Interface mutations in a nanobody against a cupin type-2 domain-containing protein

The starting design is a nanobody (VHH) that sits against a cupin type-2 domain-containing protein, using all three complementarity-determining regions (CDRs) and part of its framework. Every statement about binding here rests on computed structures and outcomes, not on experiments.

Target sequence: MKTKKENRDLNCNFFSDQRGEIYINKFKGIEFNVIFTKAGGYRAGDYHPTEQYSIILKGKIKLTLRQKNKDVSKQYGPNKLIIIPPNTPHLYKFITDTVIVEWLAGHYRAQYYEPYRKIINNQLEN

Starting nanobody sequence: QVQLQESGGGLVQAGGSLRLSCAASGNIFSIQPYGWYRQAPGKEREFVAAISSDGYPDYADSVKGRFTISRDNAKNTVYLQMNSLKPEDTAVYYCASFQFDYWGQGTQVTVSS

Co-folded model of the target and the binder:
Amino acid sequence: MKTKKENRDLNCNFFSDQRGEIYINKFKGIEFNVIFTKAGGYRAGDYHPTEQYSIILKGKIKLTLRQKNKDVSKQYGPNKLIIIPPNTPHLYKFITDTVIVEWLAGHYRAQYYEPYRKIINNQLEN
Amino acid sequence: QVQLQESGGGLVQAGGSLRLSCAASGNIFSIQPYGWYRQAPGKEREFVAAISSDGYPDYADSVKGRFTISRDNAKNTVYLQMNSLKPEDTAVYYCASFQFDYWGQGTQVTVSS
Repeated sequence: MKTKKENRDLNCNFFSDQRGEIYINKFKGIEFNVIFTKAGGYRAGDYHPTEQYSIILKGKIKLTLRQKNKDVSKQYGPNKLIIIPPNTPHLYKFITDTVIVEWLAGHYRAQYYEPYRKIINNQLEN
Repeated sequence: QVQLQESGGGLVQAGGSLRLSCAASGNIFSIQPYGWYRQAPGKEREFVAAISSDGYPDYADSVKGRFTISRDNAKNTVYLQMNSLKPEDTAVYYCASFQFDYWGQGTQVTVSS
């Protein structure tokens, strides 16, 4: 009997800045991100044409969505599937050091939402 | 450090074409959705086009059928082919890396009537 063990190919690209790290992964055609963010950080400030899925592995966030011309915020902890609807601007505020796994239903495309982008840009400039 | 460098802007007559380039430094290019934005004097910056890491595009309604976004991973470059240019396309065009929150410095496009 032939030993059947294939090498597994893991493609992982890495980015870091003052907020933490993003590991961008592709495994068997699925793109997903593992995102490490220090407490106080902001991320996203954008929207996508498809659903976005996020799971917090560790930590706590405040997620703000722009819905019907209003900001709606909720806090999220670990072990919940967060679903952001298509074309919904969103902003993460990281309350604690946080690890998120995140992916989209479809191709990863984005557009900025400038009011939320201003918050992120101000943080990165300081 | 990530850097985005736009080029290819200039002066062109209405109905003409231009091709903008955005060169990204490092090996992060293949992992990012990129986009083009534009800003005319006295106006807010507006979305033009976006492209996913695997090459799937989106366009603003105002440019659909006239503009084509593409990417060349071997050259770490994103392109915007602009055809059938109109005076209202006059703006500074910015390249953006969405996941990493970087912008280029912009390249001026001027379309004369």

Residues are numbered sequentially along each chain, without an antibody numbering scheme, and mutations always belong to the binder. Its CDR3 covers target strand residues Phe15, Ile22 and Ile24 and pairs Asp101 with target Arg19 and Arg117. CDR1 reaches target Asn13, CDR2 meets target Glu31, His107 and Arg109, and framework aromatics rest on target Gln111 and Tyr112. Each variant is made from and compared with the working design, the best so far.

The variant with Ser52 to Ile, Ser53 to His, Asp54 to Thr and Gln99 to Phe is predicted to bind far worse. It has no reliable pose. Ser53 and Asp54 hydrogen-bond to target Glu31 and His107 in the working design, and replacing both small polar side chains may disturb the fit of CDR2.

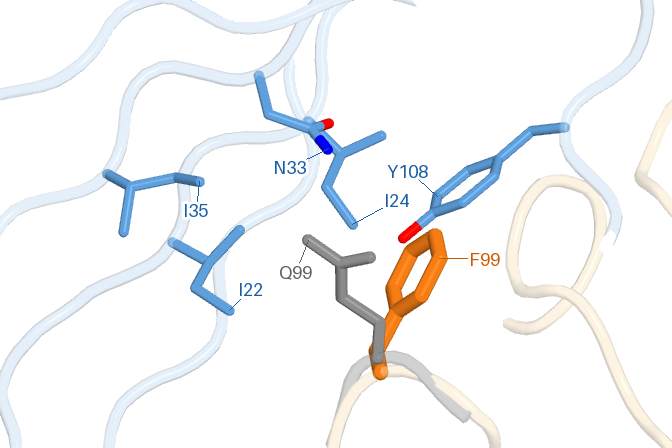
Gln99 to Phe, overlaid on the earlier pose near target Ile22, Ile24 and Tyr108, with the old side chain gray, the new one orange and target residues blue. Here and below, any dashes link polar atoms that lie close in one sampled model; only those that persist from model to model count as bonds in the text.

There is reason to expect that Ile31 to Leu, Tyr56 to Leu, Phe98 to Ala and Phe100 to Thr together weaken binding. The placement becomes uncertain. Phe98 normally lies against target Ala110 and Tyr112, and Phe100 against target Phe15, Ile22 and Ile24, so the smaller replacements plausibly bury too little nonpolar surface.

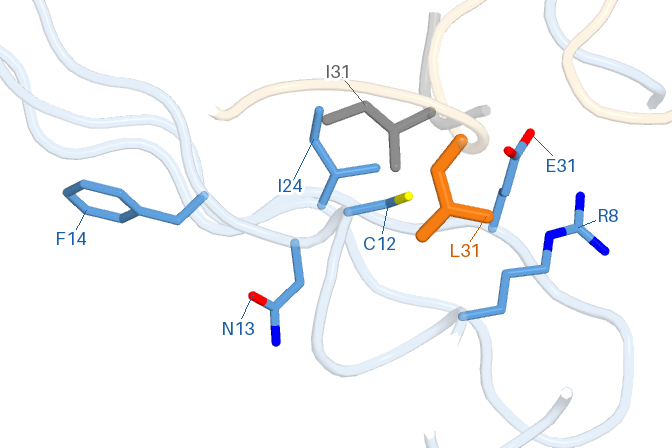
Ile31 to Leu, with target Asn13, Phe14 and Ile24.

Ser52 to Gly, Ala96 to Leu, Phe98 to Arg and Asp101 to Tyr leave the binder's predicted hold looser, with no dependable pose. The set removes the acid that pairs with target Arg19 and Arg117 and puts a positive charge nearby, which may suit this basic region poorly.

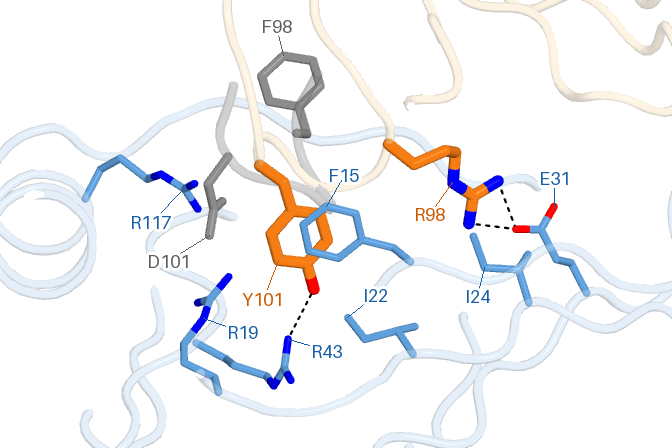
Asp101 to Tyr and Phe98 to Arg, with target Phe15, Arg19 and Arg117.

The variant with Asp58 to Asn and Gln99 to Leu is predicted to bind about equally well, and is not kept. Asn58 gives up the salt bridge to target Arg109, and binder Ile31 leaves target Asn13. Leu99 trades target Tyr108 for Ile22 while staying on Ile24, a nonpolar match that may offset the losses.

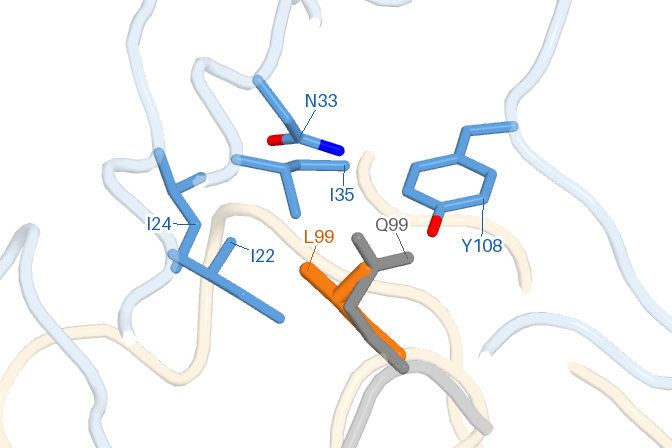
Gln99 to Leu, with target Ile22, Ile24 and Tyr108.

Phe98 to Tyr and Gln99 to Pro are expected to strengthen binding, and this variant becomes the working design. Tyr98 keeps the ring contacts with target Ala110 and Tyr112 and adds a hydrogen bond to the Ala110 backbone. Pro99 retains target Ile24 and Tyr108, also reaches Ile22, and may stiffen CDR3. Either mutation could account for the gain.

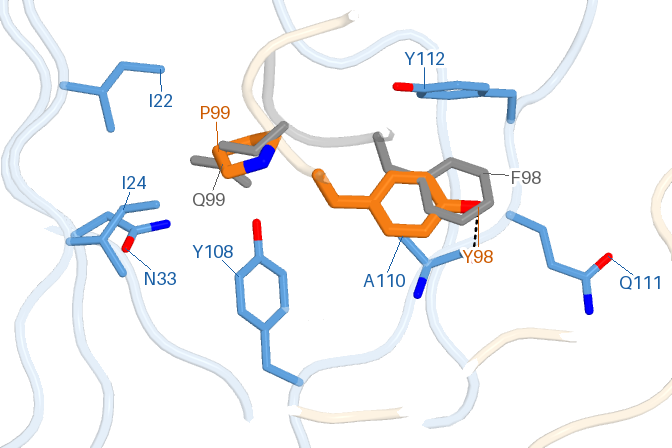
Phe98 to Tyr and Gln99 to Pro, with target Ile22, Ile24, Tyr108, Ala110 and Tyr112.

Asp58 to Gly, Ser97 to Gly, Tyr98 to Phe and Asp101 to Ser loosen the predicted hold greatly, leaving no trustworthy pose. The starting design accommodates Phe98, so likelier causes are the removal of the acids facing target Arg109, Arg19 and Arg117, or the flexibility of the new glycines.

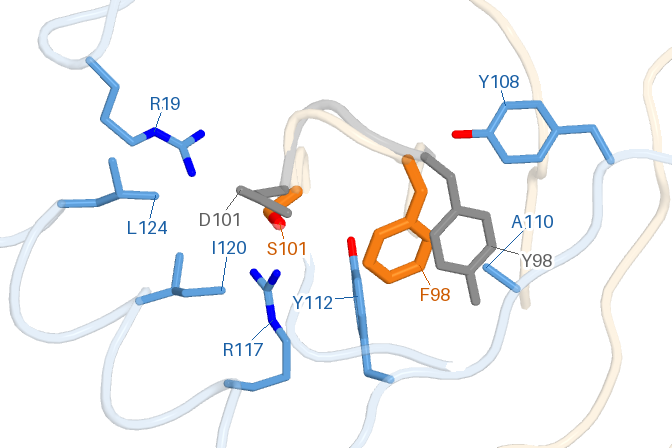
Asp101 to Ser and Tyr98 to Phe, overlaid on the earlier pose near target Arg19, Tyr112 and Arg117.

The variant with Ile28 to Leu, Ile31 to Tyr, Pro33 to Met and Phe100 to Ile is predicted to bind far better, and becomes the working design. Leu28 settles on target Asn13, which Ile28 only grazed. Tyr31 keeps target Asn13 and Ile24 but drops outlying contacts, Met33 moves from target Tyr108 to Arg109 and Ala110, and Ile100 covers the same hydrophobic patch as Phe100.

Elsewhere, binder Arg45 meets target Glu114 and Ser97 gains a backbone hydrogen bond with target Tyr112. Tyr98 reaches target Asp46 but loses its hydrogen bond to Ala110. The benefit may come from this wider reseating, and no single mutation can be credited.

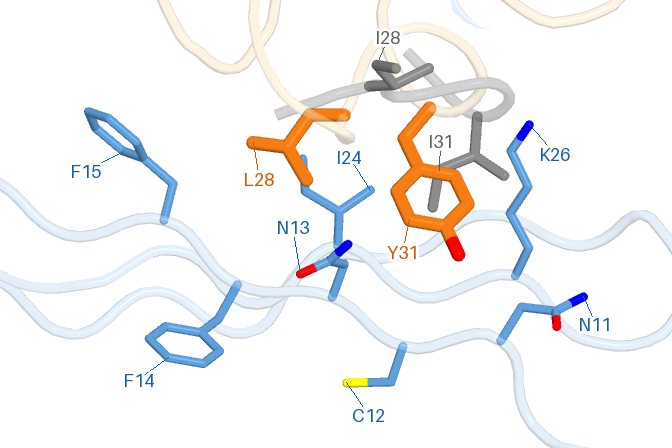
Ile31 to Tyr and Ile28 to Leu, with target Asn11, Asn13 and Ile24.

There is reason to expect much weaker binding from Ser97 to Tyr, Tyr98 to Lys, Ile100 to Leu and Asp101 to Glu. No clear pose emerges, although the last two mutations are conservative. Tyr98 occupies a site lined by target Asp46, His48, Tyr108, Ala110 and Tyr112, where flexible lysine probably cannot replace a flat ring.

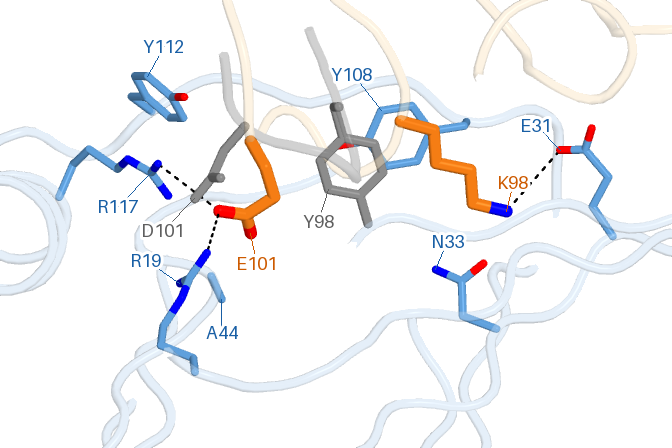
Tyr98 to Lys and Asp101 to Glu, with target Arg19, Tyr108, Tyr112 and Arg117.

Tyr56 to Lys, Ala96 to Leu, Ser97 to Pro and Tyr102 to Val leave the modelled hold far looser. Lys56 keeps target His107 but leaves the like-charged Arg109, while Val102 stays on target Phe15. Leu96 only brushes target Tyr112, and the backbone hydrogen bond from position 97 disappears, perhaps because proline has no amide hydrogen. Binder Tyr31 also slips off target Asn13 and Ile24.

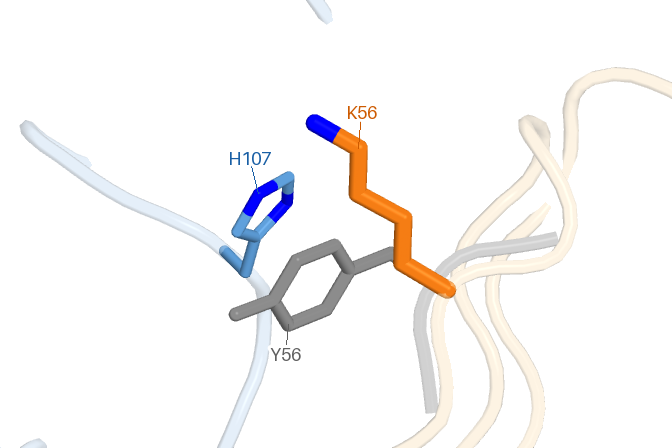
Tyr56 to Lys beside target His107, with the old binder overlaid on the new pose.

The variant with Ser52 to Thr, Asp58 to Glu, Pro99 to Asn and Asp101 to Lys is predicted to bind far worse. Its position is unresolved. Lys101 would confront target Arg19 and Arg117 with their own charge, and Asn99 would put a polar group against target Ile24, both plausible penalties.

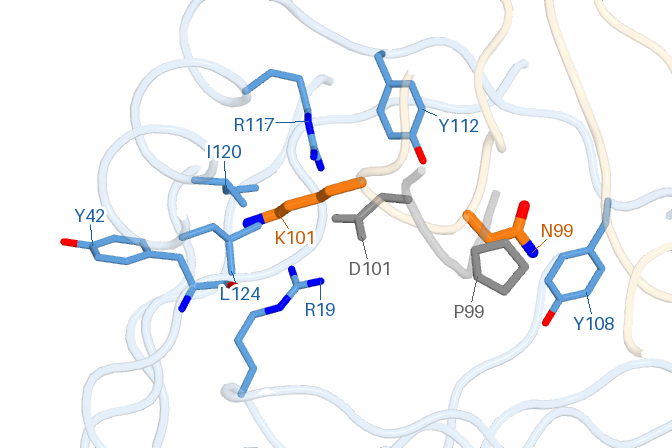
Asp101 to Lys and Pro99 to Asn, overlaid on the earlier pose near target Arg19, Tyr108 and Arg117.

Tyr31 to Ser and Asp101 to Tyr are expected to weaken binding greatly, and yield no credible pose. Serine is probably too short to cover target Asn13 and Ile24, and tyrosine cannot form salt bridges with target Arg19 and Arg117. The two effects cannot be separated.

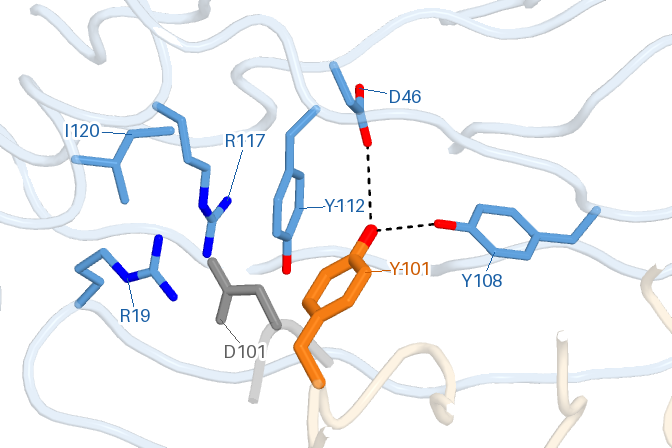
Asp101 to Tyr, with target Arg19, Tyr112 and Arg117.

Ser53 to Asn, Tyr56 to Phe, Ser97 to Gly and Tyr102 to Leu make the predicted hold much looser. The first three preserve their contacts, including the hydrogen bond from position 53 to target Glu31. Leu102, however, loses target Phe15, while binder Ile100 leaves target Ile22 and Ile24 and Tyr98 leaves target His48. Poorer CDR3 packing may explain the decline.

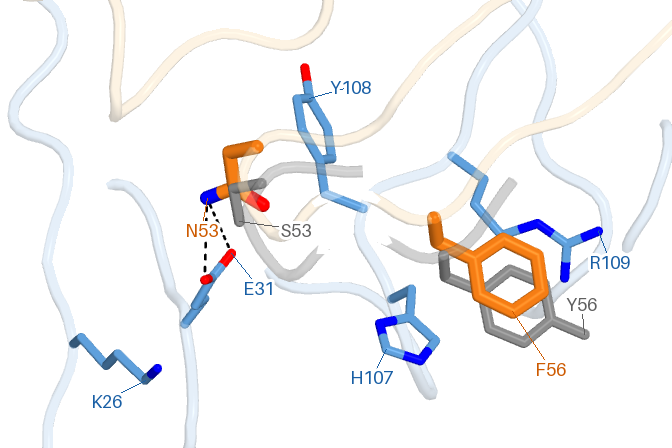
Tyr56 to Phe and Ser53 to Asn, with target Glu31, His107 and Arg109.

The variant with Leu28 to Thr, Tyr31 to Ser, Tyr56 to Glu and Ser97 to Tyr is predicted to bind far worse, in a shifted pose. The smaller CDR1 residues largely release target Asn13 and Ile24, and Glu56 merely skims target His107. Tyr97 lies on target Phe15 instead of bonding to Tyr112, and binder Tyr37 switches its hydrogen bond from target Tyr112 to Ala110. These new contacts apparently fail to compensate.

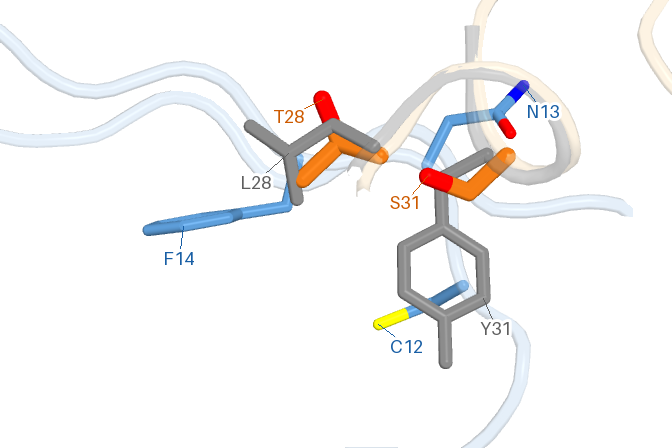
Tyr31 to Ser and Leu28 to Thr near target Asn13 and Phe14, with the old binder overlaid on the new pose.

There is reason to expect that Asp58 to Tyr and Tyr98 to Val make binding far weaker. The binder has no well-defined placement. Tyr58 cannot keep the salt bridge to target Arg109, and valine is probably too small to span the site between target His48 and Tyr112.

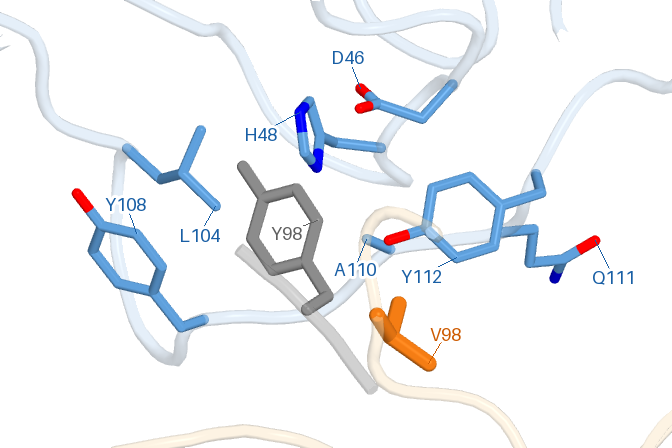
Tyr98 to Val, overlaid on the earlier pose near target Asp46, His48, Tyr108 and Tyr112.

Ser30 to Asp, Tyr56 to Phe, Ser97 to Asn and Asp101 to Gly leave the computed hold looser. Asp30 only just reaches target Lys26, Phe56 keeps target Arg109 but not His107, and Asn97 preserves the backbone bond to target Tyr112. Gly101 replaces its salt bridges with backbone hydrogen bonds to target Tyr112 and Arg117, which may be a partial substitute. Binder Tyr98 also withdraws from target Asp46 and His48.

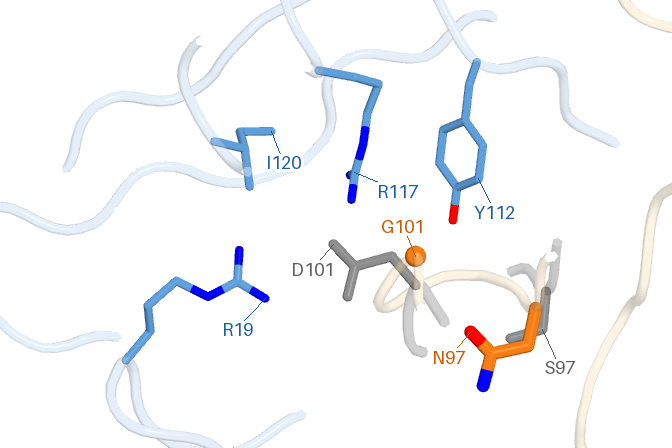
Asp101 to Gly and Ser97 to Asn, with target Arg19, Tyr112 and Arg117.

The variant with Met33 to Glu and Asp58 to Asn is predicted to bind worse. Glu33 hydrogen-bonds to the target Ala110 backbone and touches Arg109 without forming a salt bridge. Asn58 loses its own salt bridge to that arginine, and binder Tyr56 moves off it. Since Asn58 was tolerated earlier alongside Leu99, the cost may depend on context or on losing methionine's nonpolar surface.

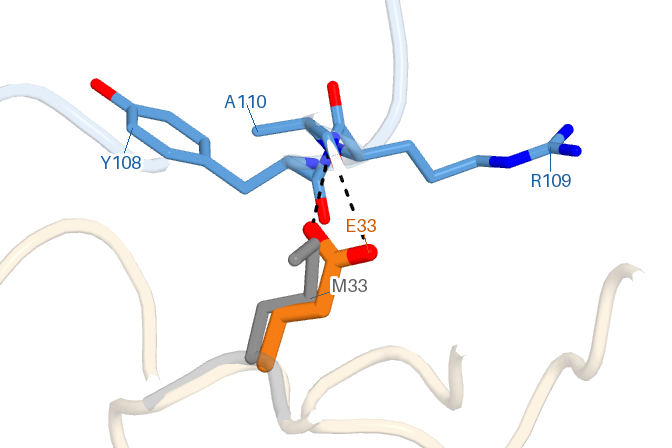
Met33 to Glu, with target Tyr108, Arg109 and Ala110.

Leu28 to Arg, Ser30 to Arg, Ser53 to Thr and Asp101 to Val are expected to weaken binding sharply. The binder docks differently, with Arg28 bonded to the target Asn79 backbone, Arg30 paired with target Glu51, and Thr53 on target Tyr53 and Ala105. Val101 has no lasting partner. The new polar contacts seem a poor exchange for the original site.

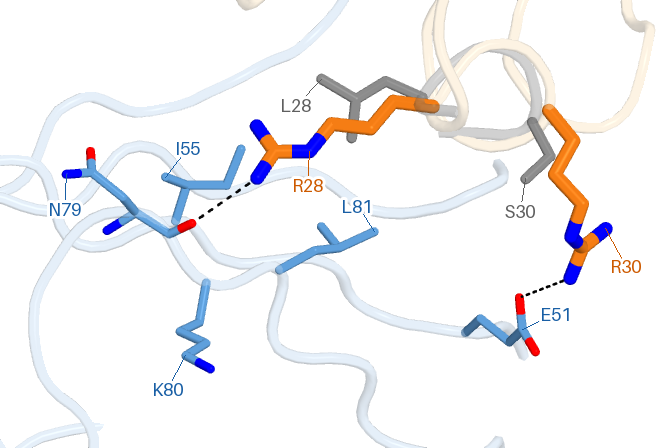
Leu28 to Arg and Ser30 to Arg near target Glu51 and Asn79, with the old binder overlaid on the new pose.

Ser30 to Val, Tyr98 to Asp, Ile100 to Glu and Asp101 to Ile leave the predicted hold far looser, without a convincing pose. The chemistry of CDR3 is roughly inverted: acids replace its packing residues, and a hydrocarbon replaces the partner of target Arg19 and Arg117. Burying Glu100 against target Phe15, Ile22 and Ile24 would probably be costly.

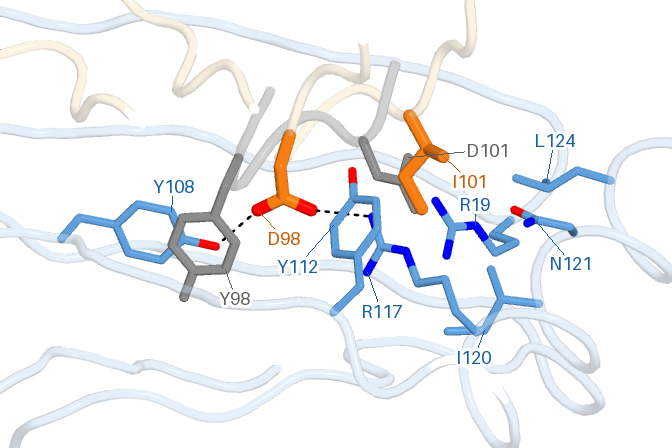
Tyr98 to Asp and Asp101 to Ile, with target Arg19, Tyr108, Tyr112 and Arg117.

The variant with Leu28 to Ile, Ser53 to Asp, Tyr56 to Ser and Tyr102 to Asn is predicted to bind far worse. Asp53 gains a salt bridge to target Lys26 and a hydrogen bond to His107, but sits near the like-charged Glu31, while binder Asp54 loses its bond to target His107. Ser56 makes no persistent contact, and Ile28 and Asn102 only graze the target strand around Phe15. Lost packing and charge repulsion may both contribute.

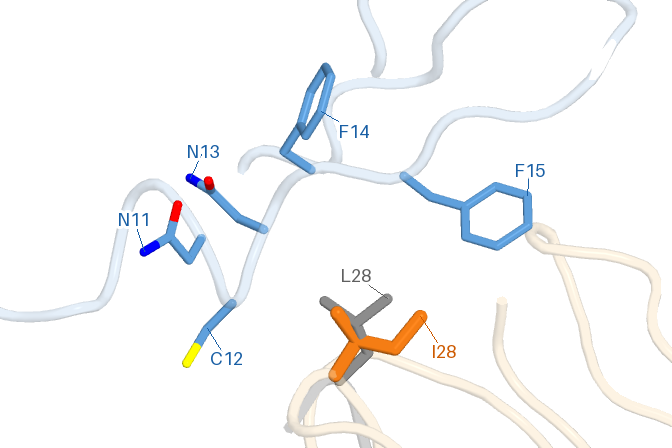
Leu28 to Ile, with target Asn13, Phe14 and Phe15.

The best design overall carries Ile28 to Leu, Ile31 to Tyr, Pro33 to Met, Phe98 to Tyr, Gln99 to Pro and Phe100 to Ile. It is predicted to bind far better than the starting design, with a confidently modelled interface.

Final nanobody sequence: QVQLQESGGGLVQAGGSLRLSCAASGNLFSYQMYGWYRQAPGKEREFVAAISSDGYPDYADSVKGRFTISRDNAKNTVYLQMNSLKPEDTAVYYCASYPIDYWGQGTQVTVSS

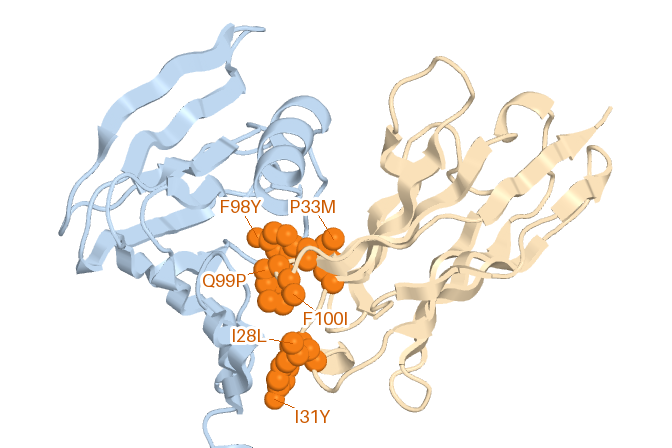
The whole final complex, with the target pale blue, the binder pale orange and side chains that differ from the start as orange spheres.

Because the mutations were tried in groups, preferences at single positions remain inferences. The predictions favor a CDR3 with an aromatic ring at 98, between target His48, Tyr108 and Tyr112, and nonpolar residues such as Pro99, Ile100 and Tyr102 over target Phe15, Ile22 and Ile24. They favor Asp101 facing target Arg19 and Arg117, and small residues at 96 and 97 beside target Tyr112, which framework Tyr37 and Trp103 also contact.

Around this core, the favored arrangement has Leu28 and Tyr31 on target Asn13, Met33 on target Arg109 and Ala110, and Tyr56 and Asp58 against target Arg109. Small polar Ser53 and Asp54 bond to target Glu31 and His107, while framework Glu44 and Arg45 pair with target Lys118 and Glu114. The predictions argue against a small or charged residue at 98, a polar one at 100, replacing Asp101, or trading the large side chains at 31 and 56 for short polar ones.